Shaping a nanobody against a Frankia acyl carrier protein

The site on this putative acyl carrier protein from Frankia poses a mixed chemical problem: hydrophobic side chains lie exposed on helices, close beside acidic and basic ones. A binder has to cover the greasy surface while compensating any charge it takes out of water.

Nothing here was tested at the bench, so structures and binding outcomes alike are computed. Each design makes one edit to the nanobody and is compared with the reference, the best design so far.

Target: MTTDADILRQITEIVARELAVPAESLAADTDLRAIEGADSVRLLRVVARVEQTWDVELDDEDVFTVSSVSELAAVVGTALQVKAA

Starting nanobody: EVKLVESGGGLVQPGGSLRLSCAASGGTGTVLLSGWYRQTPGKQRDLVADIWANGIINYGDSVKGRFTISRDNTKNTVYLQMNSLKPEDTAVYYCARIYRIYRGGRSLRVDYWGQGTQVTVSS

The two are predicted to dock like this:
């Protein structure tokens, strides 16, 4: 069973791994593009890992506009609700 | 298969300018991102500039105000105008693109990289 808190935690871990930063340095409202070492290739690799983890396809427009860990978690949660429906 | 070819590198004096080009051929997906990265020996690859499909542009802190990324979609080419060059800009510059492709009904995001072009800034 996947909860919003579980999604947020897992996305935080994915971001930390792909951007090579400590997970404890990330908060839900952390701006993904302001993280040291962040770049668009690495951010799109985060998205790819997220899509693989939950077996979802995120809209490119959502990907282009998401700015925080919590926003990405919300997009994933919505995609999971649509998939389950 | 996507192929990326960088050109325009070379030797230039401090304060000089160079323009890098990255021409892409092949590929059947949607281009999500084009960008430039650079690497010096013994260091990780660093962001120089990128441009998203929706037109959002980001620059590395050390090049803001000096470098400009642009694209010409009719030529499938991305450019990096480098002005006010400094010795610390010396590196191999790589272009990269990320495509969204579909295979077997599944969406994939695939990154492609060029072989790099050397930029050397020295007096």

Applied to the starting reference, G105->L in CDR3 is predicted to be neutral for binding. Glycine and leucine both only graze the target's E57, so the added side chain seems to have little to grip. Binder R109 gains packing against target E51, but the edit is not kept.

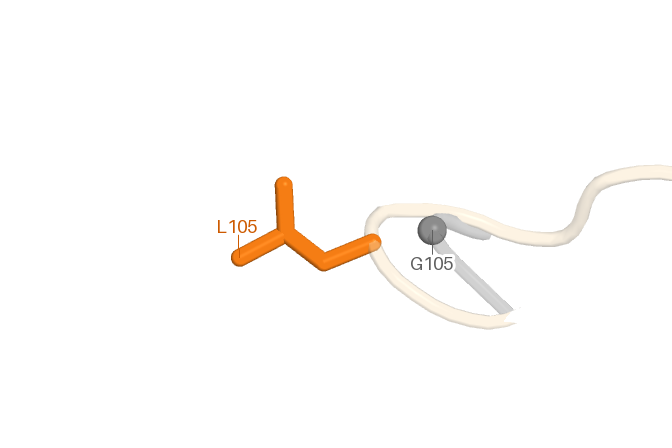
G105->L, with no target residue near enough to draw; close-ups show the old side chain in gray, the new in orange and target residues in blue. These views use one predicted model apiece and draw its polar contacts as dashes; the description keeps to bonds found in a majority of the models.

Against the reference, the CDR3 design R100->I ranks lower for predicted binding. The arginine forms a salt bridge with target D60 and a hydrogen bond to the backbone of target L58. Isoleucine can make neither, which probably explains the drop, though this design cannot be placed reliably on the target.

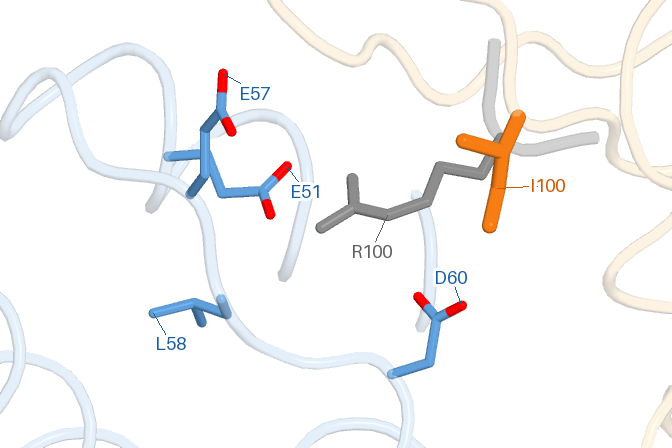
R100->I beside target E51, E57, L58 and D60.

For Y102->L, also in CDR3, predicted binding moves neither up nor down. The tyrosine only brushes target E57, and leucine makes no lasting contact. The ring appears to contribute little in this reference, which stays in place.

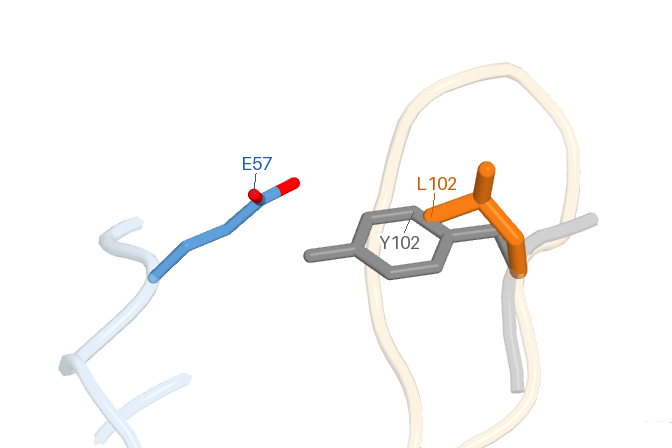
Y102->L beside target E57.

Made in the reference, R100->F is predicted to disfavor binding. Phenylalanine offers bulk and a flat face, but no charge for target D60 and no hydrogen bond donor for target L58. As with isoleucine, the modelled complex is uncertain, suggesting that arginine's polar tip is what matters.

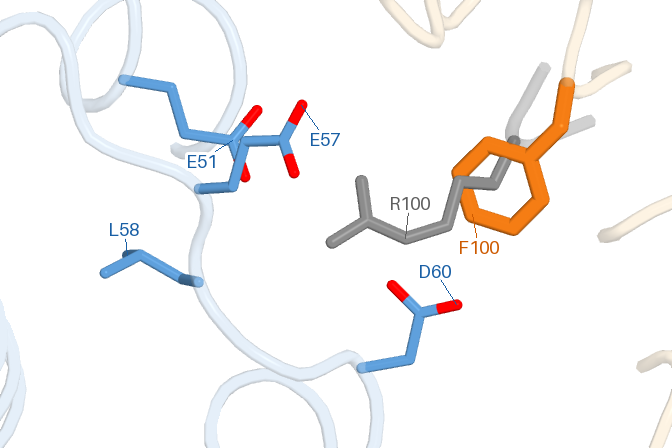
R100->F with target E51, E57, L58 and D60.

Compared with the reference, N54->F in CDR2 ranks about equally for predicted binding. Asparagine rests on target F64, whereas phenylalanine lies against target D60 and E61. Binder I56 meanwhile replaces binder A53 against F64. This looks like an even trade, and the edit is set aside.

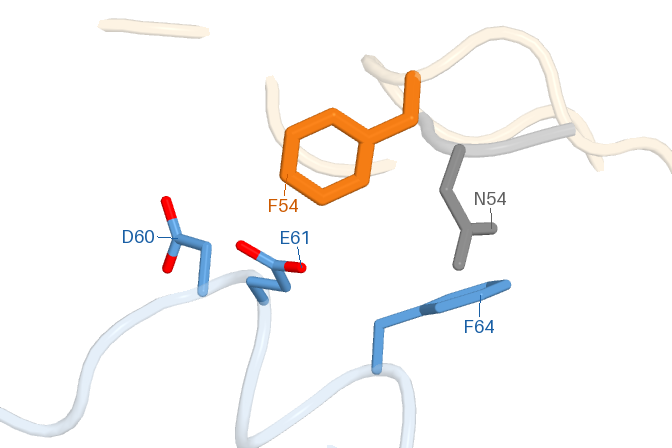
N54->F near target D60, E61 and F64.

With L32->K in CDR1, the predicted direction of binding is downward. Leucine packs against target D60 and F64, while the lysine design has no dependable placement. Despite the nearby acid, a charge may be costly beside the aromatic ring.

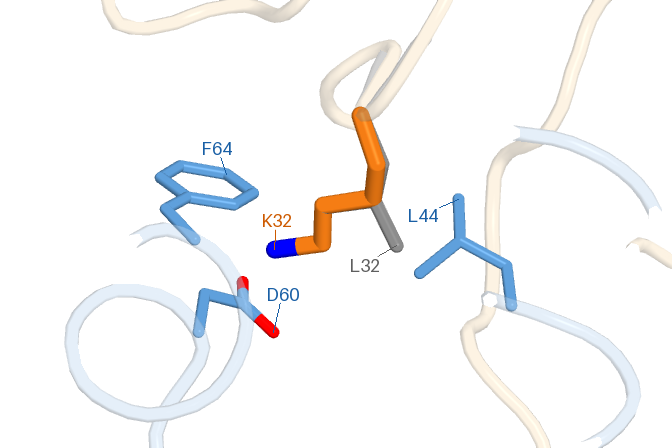
L32->K laid onto the earlier design's pose, with target L44, D60 and F64.

Applied to the reference, D111->Y in CDR3 leaves predicted binding about the same. A salt bridge to target R45 gives way to packing on target V41, and binder L33, I98 and R109 lose contact with target L44, V41 and V47, respectively. The new packing may offset those losses, but aspartate stays.

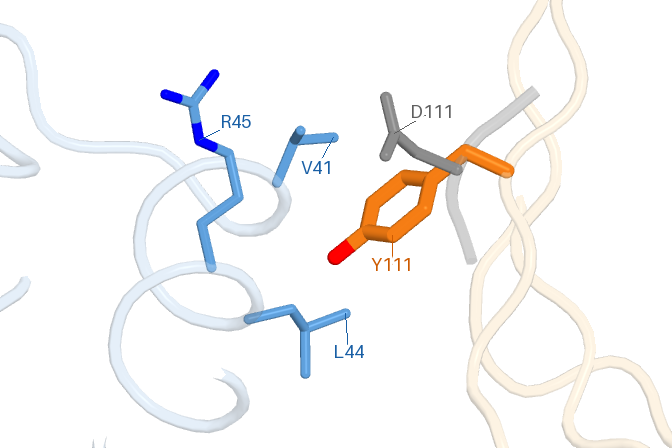
D111->Y with target V41, L44 and R45.

Set against the reference, W52->L in CDR2 ranks higher for predicted binding. Tryptophan hydrogen bonds to target S40 and packs against S40, L44 and F64, while leucine keeps only the F64 contact. The contacts alone do not explain the gain, although a smaller hydrophobic side chain may fit more easily. This design becomes the reference.

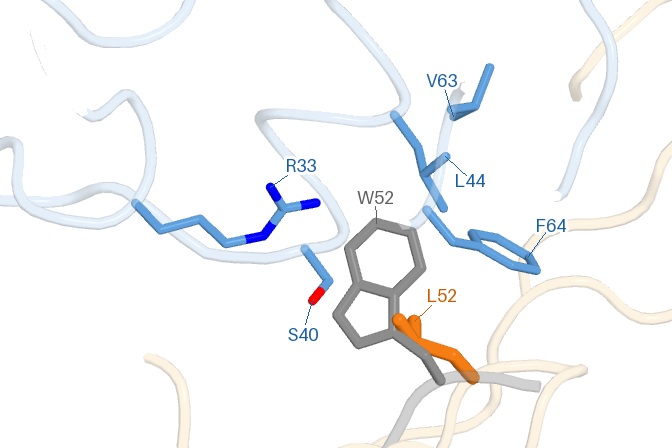
W52->L among target R33, S40, L44, V63 and F64.

For N54->R, predicted binding goes down. Arginine keeps the contact with target F64 and adds a salt bridge to target E61. Elsewhere, binder R100 loses its packing on target E57, and framework W113 loses target V41. The new charge pair may cost more across the interface than it returns locally.

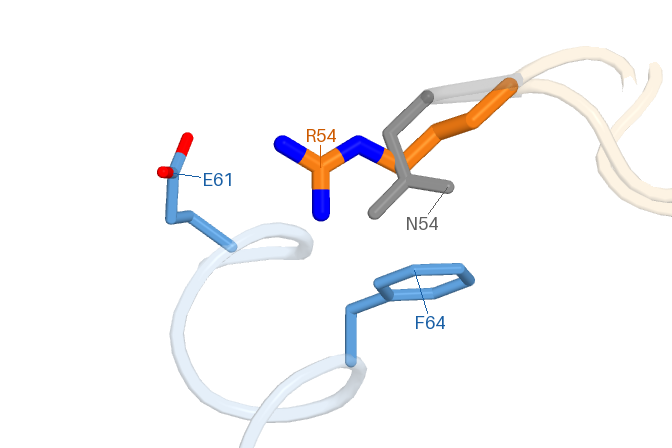
N54->R beside target E61 and F64.

Introduced into the reference, L32->M is expected to disfavor binding. Leucine here contacts target F64, and methionine reaches both F64 and D60. The extra reach does not help, perhaps because a flexible, unbranched chain fits this spot less well than leucine.

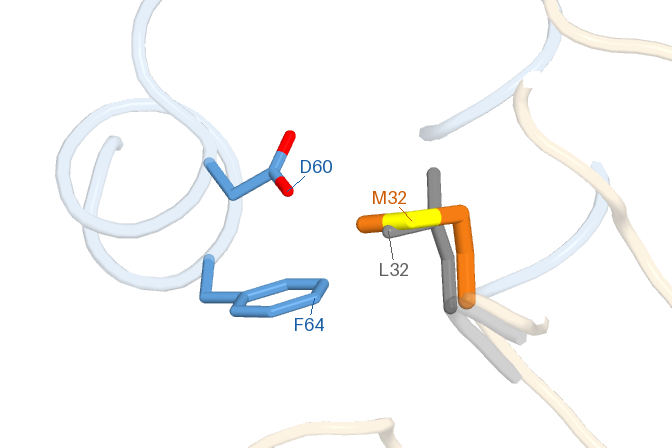
L32->M beside target D60 and F64.

Relative to the reference, L52->R ranks lower for predicted binding. Arginine still meets target F64 but brings its positive charge close to the target's R33. Binder A53 and N54 come away from F64, and binder L33 from target V41. Repulsion and disturbed packing are plausible causes.

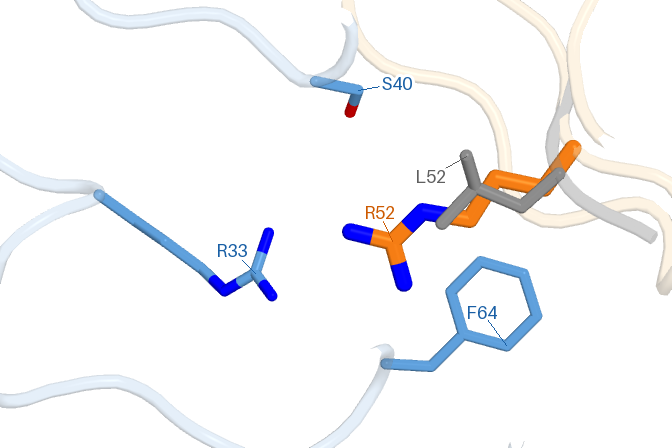
L52->R with target R33, S40 and F64.

With L32->Y, predicted binding falls sharply. Tyrosine retains target F64 and adds packing and a hydrogen bond to target D60. However, binder L52 loses F64, while binder R100 loses its packing on target E57 and binder Y102 its hydrogen bond to that residue. The large ring probably pushes its neighbors out of position.

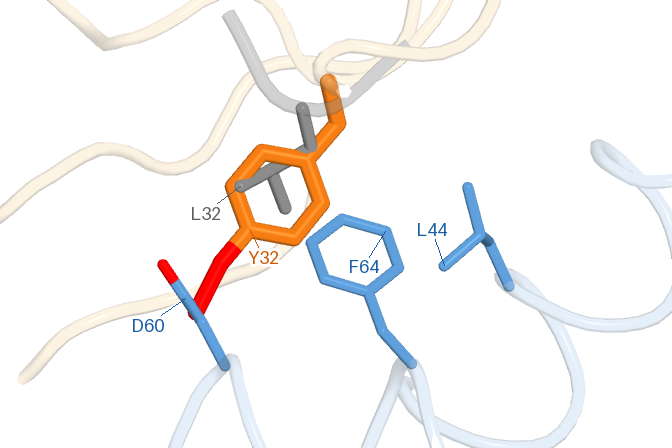
L32->Y with target L44, D60 and F64.

Applied to the reference, L52->D is predicted to disfavor binding strongly. Leucine lies against target F64, and with aspartate no trustworthy complex emerges. Burying a carboxylate against that ring is likely to be expensive. Taken with the arginine design, this suggests that neither charge suits the position.

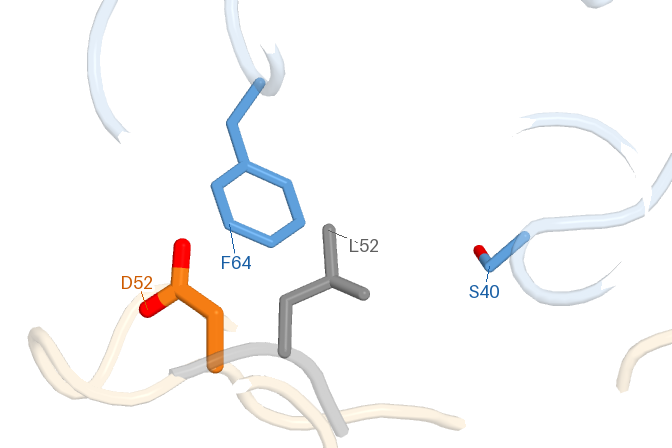
L52->D near target S40 and F64.

Against the reference that now carries L52, R100->I ranks far lower for predicted binding. Here the arginine forms salt bridges with both E57 and D60 of the target and still bonds to the L58 backbone. The isoleucine design again has no reliable placement, and losing a richer polar network may explain the steeper fall.

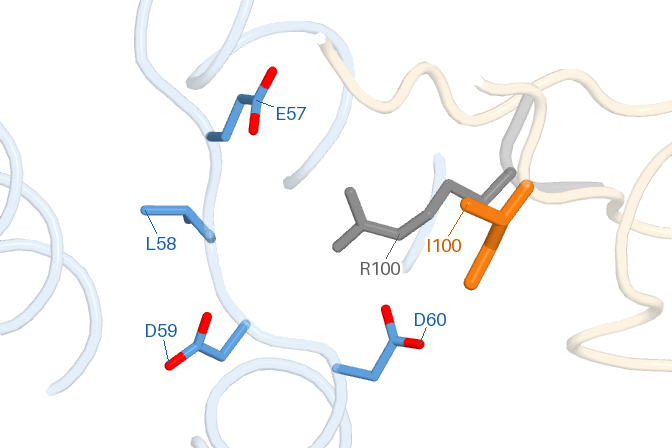
R100->I with target E57, L58, D59 and D60.

For I98->V in CDR3, the predicted direction of binding is upward. Valine is one carbon smaller yet keeps isoleucine's contacts with target V41 and L44, and binder D111 gains packing against V41. Trimming the side chain may let the surfaces settle together. The edit joins L52 in the new reference.

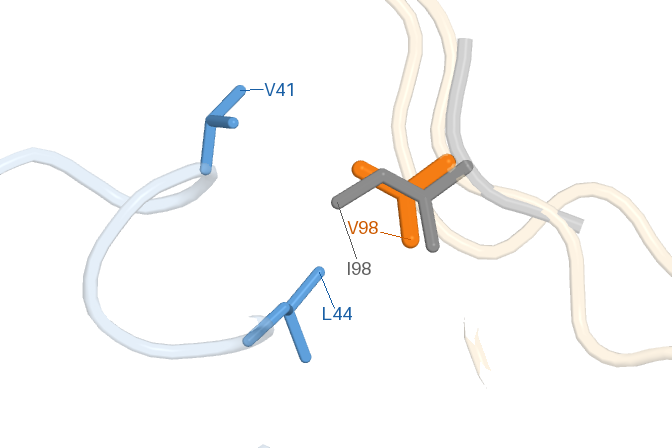
I98->V beside target V41 and L44.

Made in this reference, R109->I in CDR3 is predicted to favor binding. Arginine forms salt bridges with target E51 and D60, bonds to the L58 backbone and packs against V47 and E51. Isoleucine simply covers target V47 and A48. Binder L32 gains target L44, while binder R100 loses its salt bridge to target E57. A hydrophobic side chain may suit this stretch of helix better, especially as R100 already serves D60 and L58. The edit is carried forward.

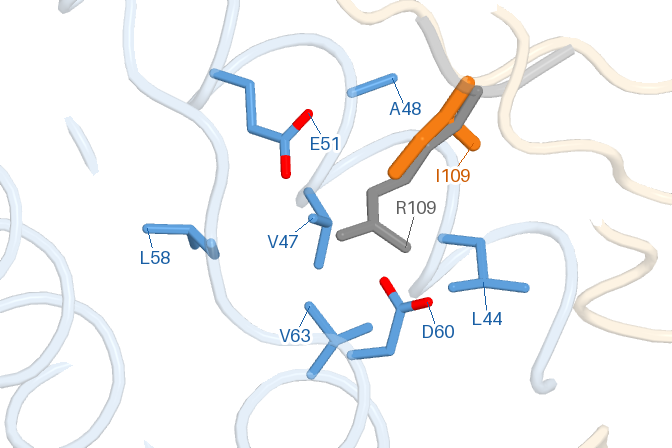
R109->I among target L44, V47, A48, E51, L58, D60 and V63.

Compared with the reference, A53->G in CDR2 ranks about the same for predicted binding. Removing the methyl group leaves only a glancing contact with target F64, and binder D50 loses its hydrogen bond to target S40. Neither contact seems decisive here, and alanine is retained.

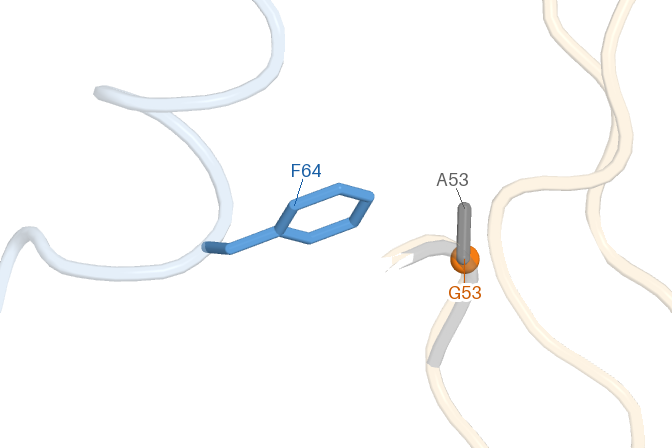
A53->G beside target F64.

The best design overall combines W52->L, I98->V and R109->I, and its predicted binding ranks far above that of the start.

Final nanobody: EVKLVESGGGLVQPGGSLRLSCAASGGTGTVLLSGWYRQTPGKQRDLVADILANGIINYGDSVKGRFTISRDNTKNTVYLQMNSLKPEDTAVYYCARVYRIYRGGRSLIVDYWGQGTQVTVSS

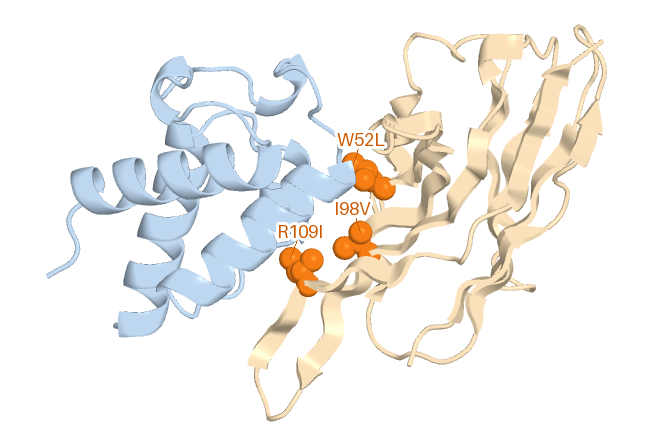
The final complex, with the target in pale blue, the binder in pale orange and side chains that differ from the start as orange spheres.

The predictions favor a binder that covers this target's hydrophobic surface with modestly sized aliphatic side chains. Leucines at binder positions 32 and 52 meet target F64, valine at 98 sits against target L44, and isoleucine at 109 covers target V47 and A48. Binder L33, Y37 and W113 surround target V41, although no edit tests them. At the acidic edge, the predictions favor arginine at 100, which in the final design pairs with target E51 and D60 and bonds to the L58 backbone. Binder positions 53, 102, 105 and 111 each tolerate the one alternative tried.

The changes to avoid are a charge at binder position 52, lysine, methionine or tyrosine at 32, arginine at 54, and a hydrophobic replacement for R100. An added salt bridge or hydrogen bond does not by itself improve predicted binding, so each is best judged together with what happens to the packing around it.